The starting design is a 71-residue minibinder modelled against a DUF7281 domain-containing protein from Vibrio. All structures and binding outcomes here come from computation, and none has been measured.

Target: MENQELFDRLDWLPASEPTSVIWYRGQLHNKLIDWLAPPQRSPFIYLFADYDGVGLNNYRRLKERLGERTTFWLMPNWRTLLTRYGQNKLWIDTAREFESFERNAGQWFEQEDELKALIQAMKRQGFALEQEAVWLNGEL

Starting design: MKTLDEVIRELREEGYEVEKYEDLPGMPVRGTHVIVRNPKNADEVIDAFERLLKAYRAEGKKNLALTGSLQ

Structure prediction before any mutation:
């Protein structure tokens, strides 16, 4: 009910610009980043990735190339989903990529308050979260 | 000028798993979302995205071009 009410309350605004949501898992290929680079492909992009070191590092790579066009999408109720369905194995398995993200994030990261909150929660719990958890909102 | 549904049918015939959703709950924007699964490499992802984007635009879909890729 609460998740359904949240979705029902989202205002549909006619965007003046085309926007893409990219569901992507695994290492983001440079060819795909190059394909997205011209603004006419999609002026605005939401990256929907796993919440792990690979997904975060993919975001960094995309953000550094595309700038303000790119947003890391945070699924509804991500705090609850991370706590309930987070996986320590995924956190450990992608730790190297997470360290690369932290080492290489630029000044743009200073403004990413919600992403910082996610990262703090991941570090505090030792959890990463698969993107498929978005479907588990119906179980809350 | 191919429609989105024609492109989806072609992609399915080529062996991809393709799902289409209208106004998928929880997404940051509403509209038509097309998810393509089982591409083998970046070239296949790009080809699918290009074909879908063309169909999106041909149908006058102004605000959303959603493509998905999972490995």
């Amino acid at each position: 009910m609460e998740n359904q009410e949240l979705f029902d309350r989202l205002d549909w605004l006619p965007a003046s610009e085309p926007t893409s949501v990219i569901w992507y898992r695994g290492q983001l290929h440079n060819k795909l980043i190059d394909w997205l680079a011209p603004p006419q492909r999609s002026p605005f992009i939401y990256l929907f990735a796993d919440y792990d070191g690979v997904g975060l590092n993919n975001y960094r790579r995309l953000k550094e190339r595309l700038g303000e066009r790119t947003t890391f999408w945070l699924m509804p109720n991500w705090r609850t989903l991370l706590t309930r369905y987070g996986q320590n194995k995924l956190w450990i398995d992608t730790a190297r990529e997470f360290e690369s993200f932290e080492r290489n994030a630029g000044q743009w990261f200073e403004q990413e308050d919600e992403l910082k909150a996610l990262i703090q929660a991941m570090k505090r719990q030792g959890f990463a979260l698969e993107q498929e958890a978005v479907w588990l909102n119906g179980e809350l | 000028m191919k429609t989105l549904d024609e492109v989806i049918r072609e992609l399915r015939e080529e062996g991809y798993e393709v799902e289409k959703y209208e106004d998928l709950p929880g997404m940051p924007v509403r509209g038509t979302h097309v998810i393509v699964r089982n591409p083998k490499n970046a070239d296949e992802v790009i080809d699918a995205f290009e074909r879908l984007l063309k169909a999106y635009r041909a149908e006058g879909k102004k605000n959303l071009a959603l493509t998905g890729s999972l490995q």

The binder's second helix lies against the target's Lys31, Leu32, Trp35 and Arg41, while a loop running from binder Leu24 to Val29 reaches a largely aromatic patch that includes target Trp23, Phe48, Trp73 and Trp135. Each variant below is made from the best design so far and compared with it. Replaced residues always belong to the binder, and the partners they touch belong to the target.

Problem: Arg30 has no steady target contact, and Ala42, in the second helix, rests against His29 and Lys31. What does R30Q/A42L do?

Solution: The variant is predicted to bind far worse, and the model cannot place it reliably. Leucine may be too bulky for the alanine's space, though removing the arginine could also matter.

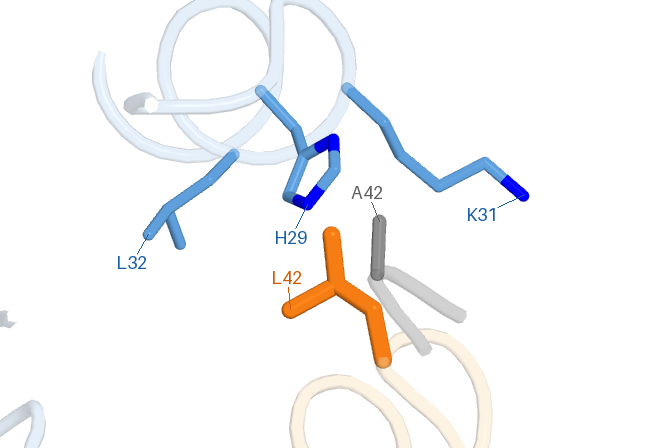
A42L beside target His29, Lys31 and Leu32, with the old side chain gray, the new one orange and target residues blue. Here and below, any dashes link polar atoms that lie close in one sampled model; the text follows the consensus of the predictions, so the two can differ.

Problem: Neither Asp23, in the loop, nor Ser69, in the third strand, steadily touches the target. How does D23N/S69I fare?

Solution: Predicted binding is worse, with no dependable docking. The contacts do not explain why.

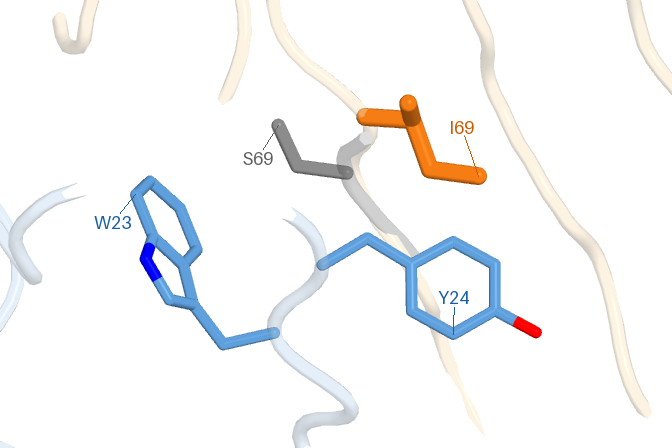
S69I near target Trp23 and Tyr24.

Problem: Loop residue Gly26 only grazes Trp73 and Pro76, and Leu64, in the third strand, grazes Thr19. What follows from G26F/L64V?

Solution: This variant is predicted to bind far better and becomes the best design so far. Phe26 packs against Pro76, Val134 and Trp135. Val64 lies against Ser20 and forms backbone hydrogen bonds with Thr19 and Val21, and binder Leu66 now touches Ile22. The ring probably covers nonpolar surface that glycine left bare, while valine, which favors strands, may help the binder pair with the target's strand. Either could account for the gain.

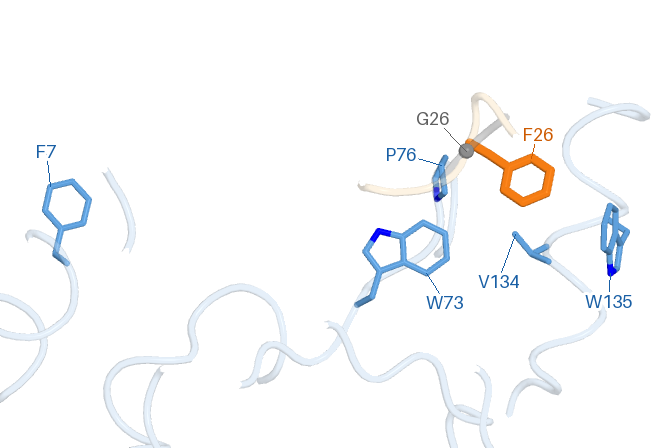
G26F among target Trp73, Pro76, Val134 and Trp135.

Problem: Phe26 sits on Pro76, Val134 and Trp135, Val29 touches Thr19 and Tyr46, and Arg57 hydrogen-bonds to the backbone of Arg41. What about F26Y/V29I/R57P?

Solution: It is predicted to bind worse. Tyr26 keeps the ring's contacts, adds Asn137 and hydrogen-bonds to the Gly138 backbone, while Ile29 trades Tyr46 for Val21. Pro57 loses hold of the target, and binder Tyr21 and Leu24 leave Trp135. Those losses may outweigh the new bond, and proline can also disturb a helix.

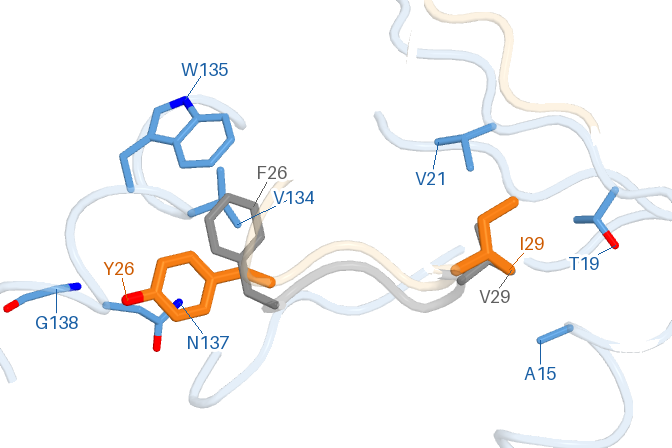
F26Y and V29I with target Thr19, Val21, Trp135, Asn137 and Gly138.

Problem: Helix residues Ile46 and Phe49 both cover Leu32 and Trp35, with the former also touching Lys31 and the latter Ile22. How does I46H/F49Y compare?

Solution: The model predicts far worse binding. His46 retains only Lys31 and Tyr49 only Leu32, and binder Asp43 loses its salt bridge to Lys31. Polar groups probably suit this greasy patch poorly.

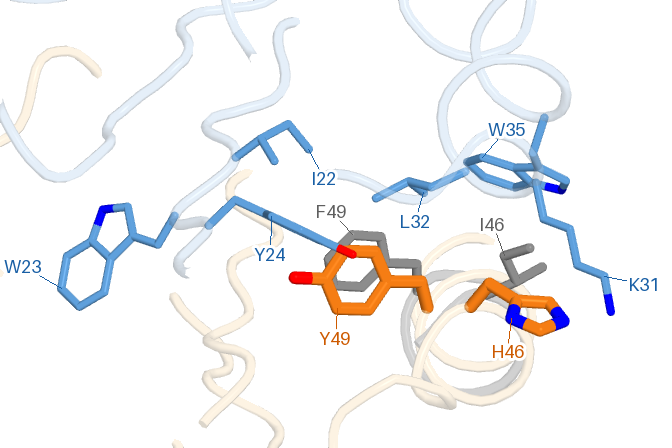
F49Y and I46H facing target Ile22, Lys31, Leu32 and Trp35.

Problem: Leu24 touches Trp135, Phe49 covers Ile22, Leu32 and Trp35, and Leu66 touches Ile22 while pairing its backbone with Val21 and Trp23. What does L24D/F49E/L66I do?

Solution: Predicted binding is far worse, and no trustworthy placement emerges. A likely cause is the cost of pressing carboxylates, which prefer water, against nonpolar side chains.

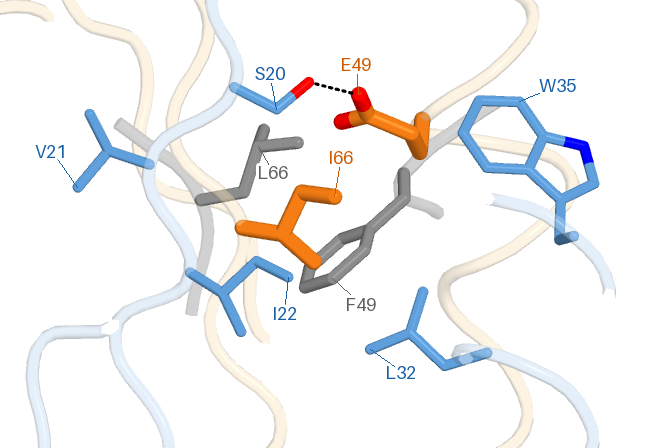
L66I and F49E near target Val21, Ile22, Leu32 and Trp35.

Problem: Val45 touches Leu32, and Arg57 bonds to the Arg41 backbone. Val64 pairs with Thr19 and Val21, and Gly68 with Trp23 and Arg25. How does V45M/R57I/V64L/G68A fare?

Solution: The variant is predicted to bind far worse. Met45 adds Tyr24, but Ile57 has no steady partner, and both Leu64 and Ala68 lose their backbone hydrogen bonds. The strand pairing seems to loosen, perhaps because leucine returns to position 64.

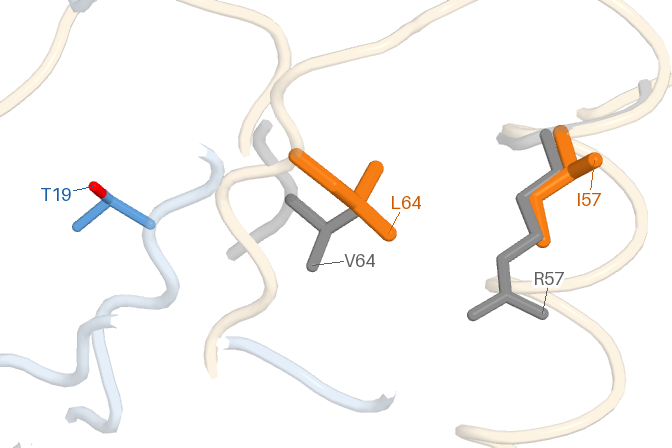
V64L and R57I with target Thr19, the old and new models superimposed.

Problem: Met27 nestles among Val21, Trp23 and Trp73, and Lys62 makes a backbone hydrogen bond with Thr19. What comes of M27F/K62F?

Solution: Binding is predicted to be worse. Phe27 gives up Val21 but reaches Phe48, Val134 and Trp135. Phe62 touches Leu13 and loses the Thr19 bond, while binder Pro28 leaves Val21 and Leu66 leaves Ile22. The added packing may come at the expense of the fit along the target's strand.

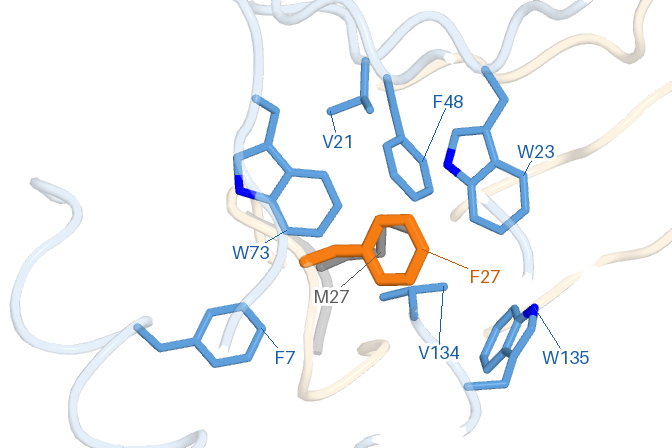
M27F among target Trp23, Phe48, Trp73, Val134 and Trp135.

Problem: Leu24 rests on Trp135, Val45 rests on Leu32, and Arg57 bonds to the Arg41 backbone. What is the effect of L24F/V45K/R57T?

Solution: The prediction is far worse binding, with the binder shifted. Phe24 adds Trp23, Lys45 moves from Leu32 to Tyr24, and Thr57 makes no steady contact. A charge beside Leu32 and the missing arginine bond are both plausible costs.

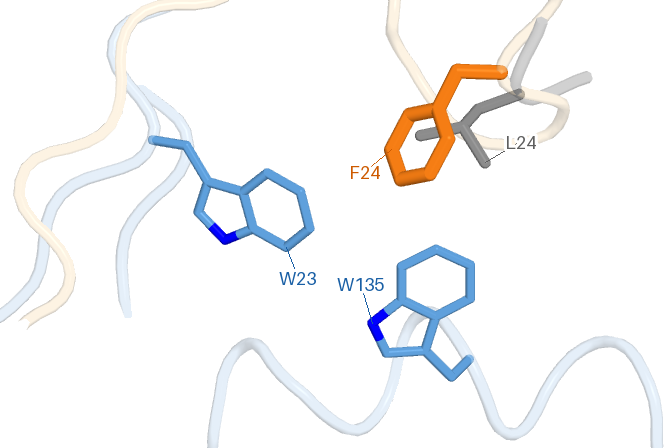
L24F beside target Trp23 and Trp135.

Problem: Phe49 covers Ile22, Leu32 and Trp35, Arg57 holds the Arg41 backbone, and Leu70 touches Tyr24 and His29. How does F49I/R57M/L70S compare?

Solution: It is predicted to bind far worse. Ile49 keeps only Trp35, Met57 just brushes Gln40, and Ser70 brushes Arg25. Smaller side chains at 49 and 70 probably leave nonpolar surface uncovered.

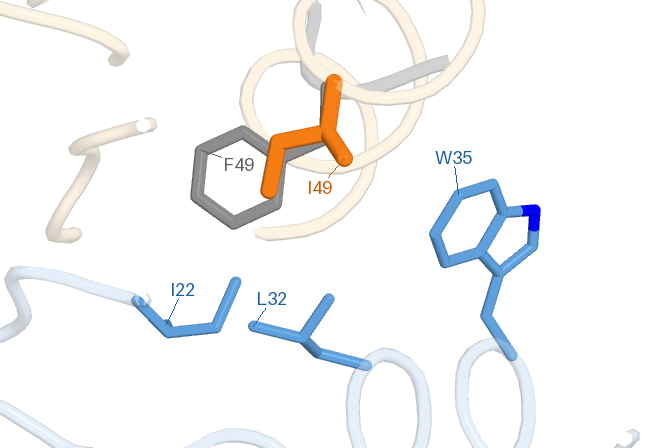
F49I facing target Ile22, Leu32 and Trp35.

Problem: Pro39 has no steady contact, and Leu53 lies on Trp35 and Arg41. In the third strand, Ala65 grazes Val21 and Trp23, while Thr67 packs against Trp23 and bonds to its backbone. What does P39L/L53F/A65M/T67S do?

Solution: This variant is predicted to bind better, and all its replacements carry forward. Leu39 stays clear of the target, Phe53 and Ser67 keep their predecessors' partners, and Met65 packs against Val21. The binder's loop also rearranges, gaining contact with Trp12 while Met27 leaves Trp73. The larger side chains at 53 and 65 may fill the interface more fully, though neither is tested alone.

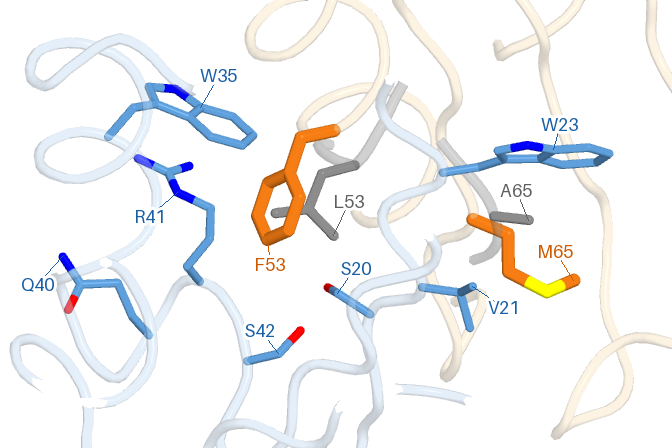
L53F and A65M with target Val21, Trp23, Trp35 and Arg41.

Problem: Glu6, in the first helix, has no steady contact. Tyr21 touches Trp135, and Gly68 pairs with Trp23 and Arg25. What about E6D/Y21E/G68A?

Solution: Predicted binding is better, making this the best design so far. Neither Asp6 nor Glu21 steadily touches the target, but Ala68 keeps the backbone bonds and adds packing against Tyr24. Binder Pro25, Phe26 and Met27 gain Trp135, Asn137 and Val134, respectively. The alanine's methyl may help, but G68A also appeared in a poorer variant, so any benefit probably depends on context.

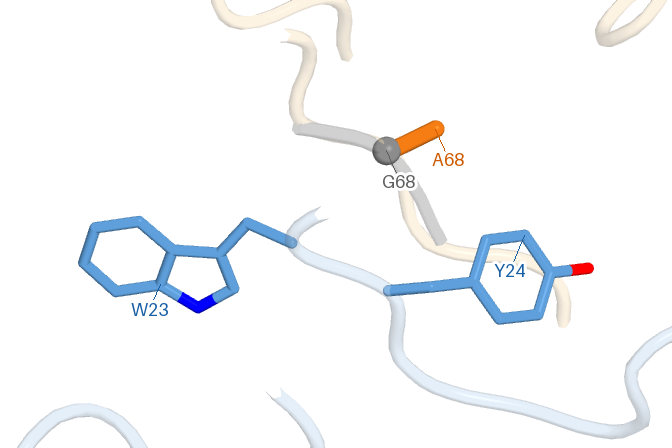
G68A beside target Trp23 and Tyr24.

Problem: Phe49 covers Leu32 and Trp35. Glu50 packs against and hydrogen-bonds to Trp35, and forms a salt bridge with Arg41. How does F49M/E50D fare?

Solution: Far worse binding is predicted. Asp50 preserves the glutamate's interactions, but Met49 loses Leu32, and binder Leu70 loses its backbone pairing with Arg25. That casts suspicion on the missing ring without clearing the shorter acid.

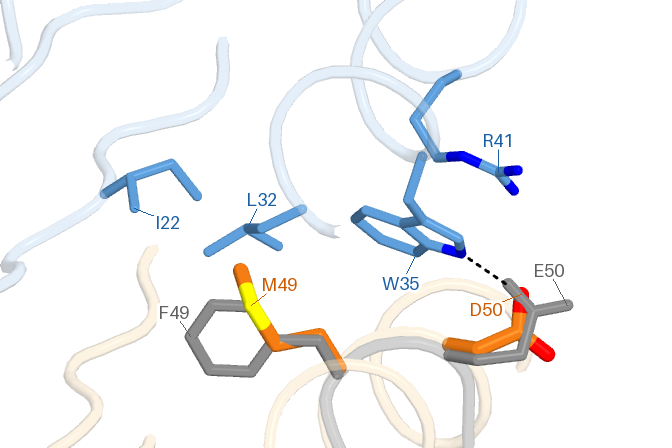
E50D and F49M with target Leu32, Trp35 and Arg41.

Problem: Met27 touches Trp23, Phe48 and Val134, and His33 touches Trp23. Phe49 covers Leu32 and Trp35, and Leu66 pairs with Val21 and Trp23. What follows from M27R/H33N/F49L/L66Y?

Solution: The variant is predicted to bind far worse and sits in a shifted position. Arg27 merely grazes Leu10, Asn33 loses contact, Leu49 trades Leu32 for Ile22, and Tyr66 loses the strand pairing. Arginine is probably unwelcome in the aromatic patch, although several anchors change at once.

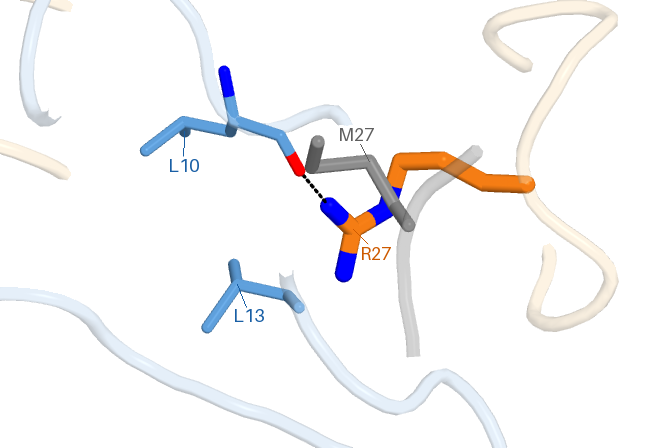
M27R with target Leu10 and Leu13, the old and new models superimposed.

Problem: Phe26 touches Pro76, Trp135 and Asn137, and Met27 touches Trp23, Phe48 and Val134. Lys62 lies on Pro18 and bonds to the Ser16 backbone, as Ser67 does to that of Trp23. What does F26G/M27F/K62Y/S67V do?

Solution: The model predicts far worse binding. Gly26 only skims Trp73 and Pro76, and although Phe27 adds Trp73, Tyr62 and Val67 both lose their hydrogen bonds. A ring at 27 apparently cannot make up for these losses together.

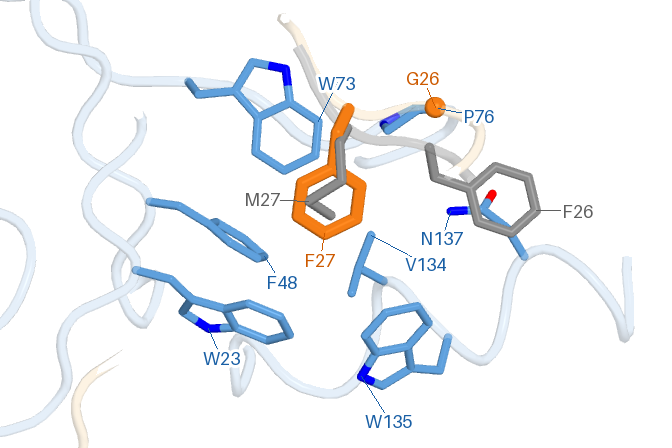
M27F and F26G among target Trp23, Phe48, Trp73, Pro76 and Trp135.

Problem: Met27 sits against Trp23, Phe48 and Val134, and Phe53 against Trp35 and Arg41. How does M27F/F53W compare?

Solution: It is predicted to bind far worse and docks differently. Phe27 only brushes Ala15, while Trp53 lands on Pro18, Thr19 and Ser20, hydrogen-bonding to the serine. Earlier variants with M27F stayed at the aromatic patch, which suggests that tryptophan is too large at 53.

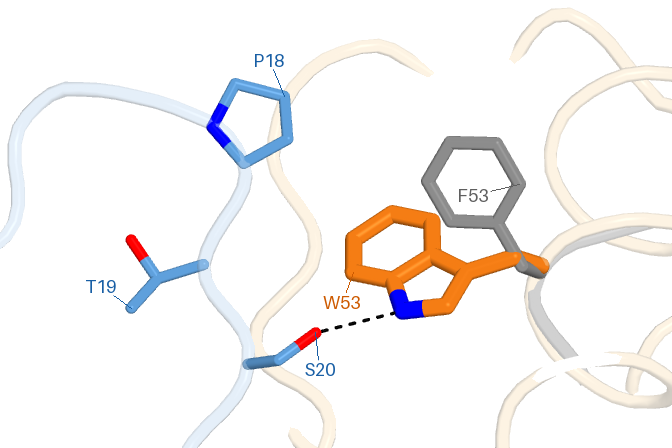
F53W with target Pro18, Thr19 and Ser20, the old and new models superimposed.

Problem: Pro25 rests on Trp135, and Phe49 on Leu32 and Trp35. What comes of P25L/F49Y?

Solution: Predicted binding is far worse, and the binder's position is uncertain. Losing proline may slacken the loop, and tyrosine again brings a hydroxyl to a nonpolar patch.

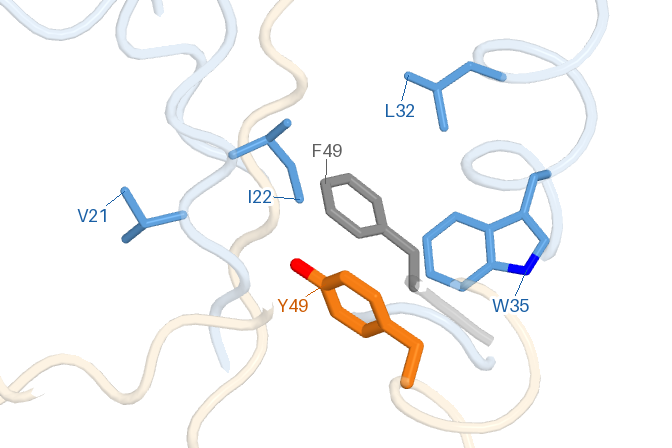
F49Y near target Ile22, Leu32 and Trp35, the old and new models superimposed.

The best design overall carries E6D/Y21E/G26F/P39L/L53F/L64V/A65M/T67S/G68A. It is predicted to bind far better than the starting design, with a confidently modelled interface.

Final design: MKTLDDVIRELREEGYEVEKEEDLPFMPVRGTHVIVRNLKNADEVIDAFERLFKAYRAEGKKNVMLSASLQ

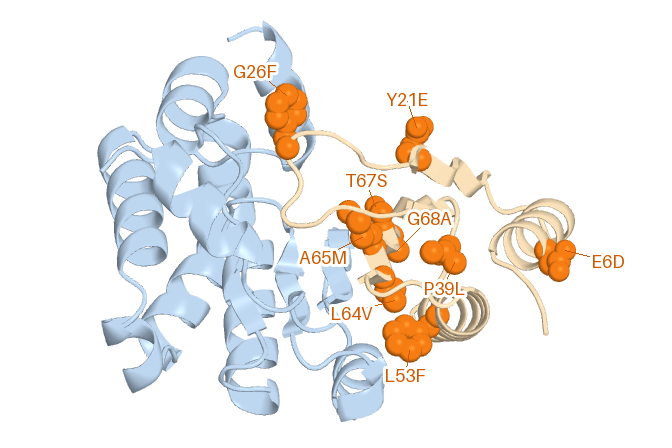
The final complex, with the target pale blue, the binder pale orange and side chains that differ from the start as orange spheres.

The predictions favor a binder that holds this target in three places, though grouped replacements leave each position's share uncertain. One is a nonpolar loop at binder positions 24 to 29, with phenylalanine at 26 against target Pro76 and Trp135, and flexible methionine at 27 against Trp23 and Phe48. Another is a strand paired with target Thr19 to Arg25, offering valine at 64, methionine at 65, leucine at 66, a hydroxyl at 67 and a small residue at 68.

The third is a helix whose Val45, Ile46, Phe49 and Phe53 cover target Leu32 and Trp35, flanked by acids at 43 and 50 that meet target Lys31 and Arg41. Every variant replacing the binder's Phe49 or Arg57 is predicted to bind worse, so both are worth keeping. The predictions argue against charged or polar groups on the nonpolar patches, extra bulk at 42, tryptophan at 53, and added packing that costs the strand its backbone hydrogen bonds.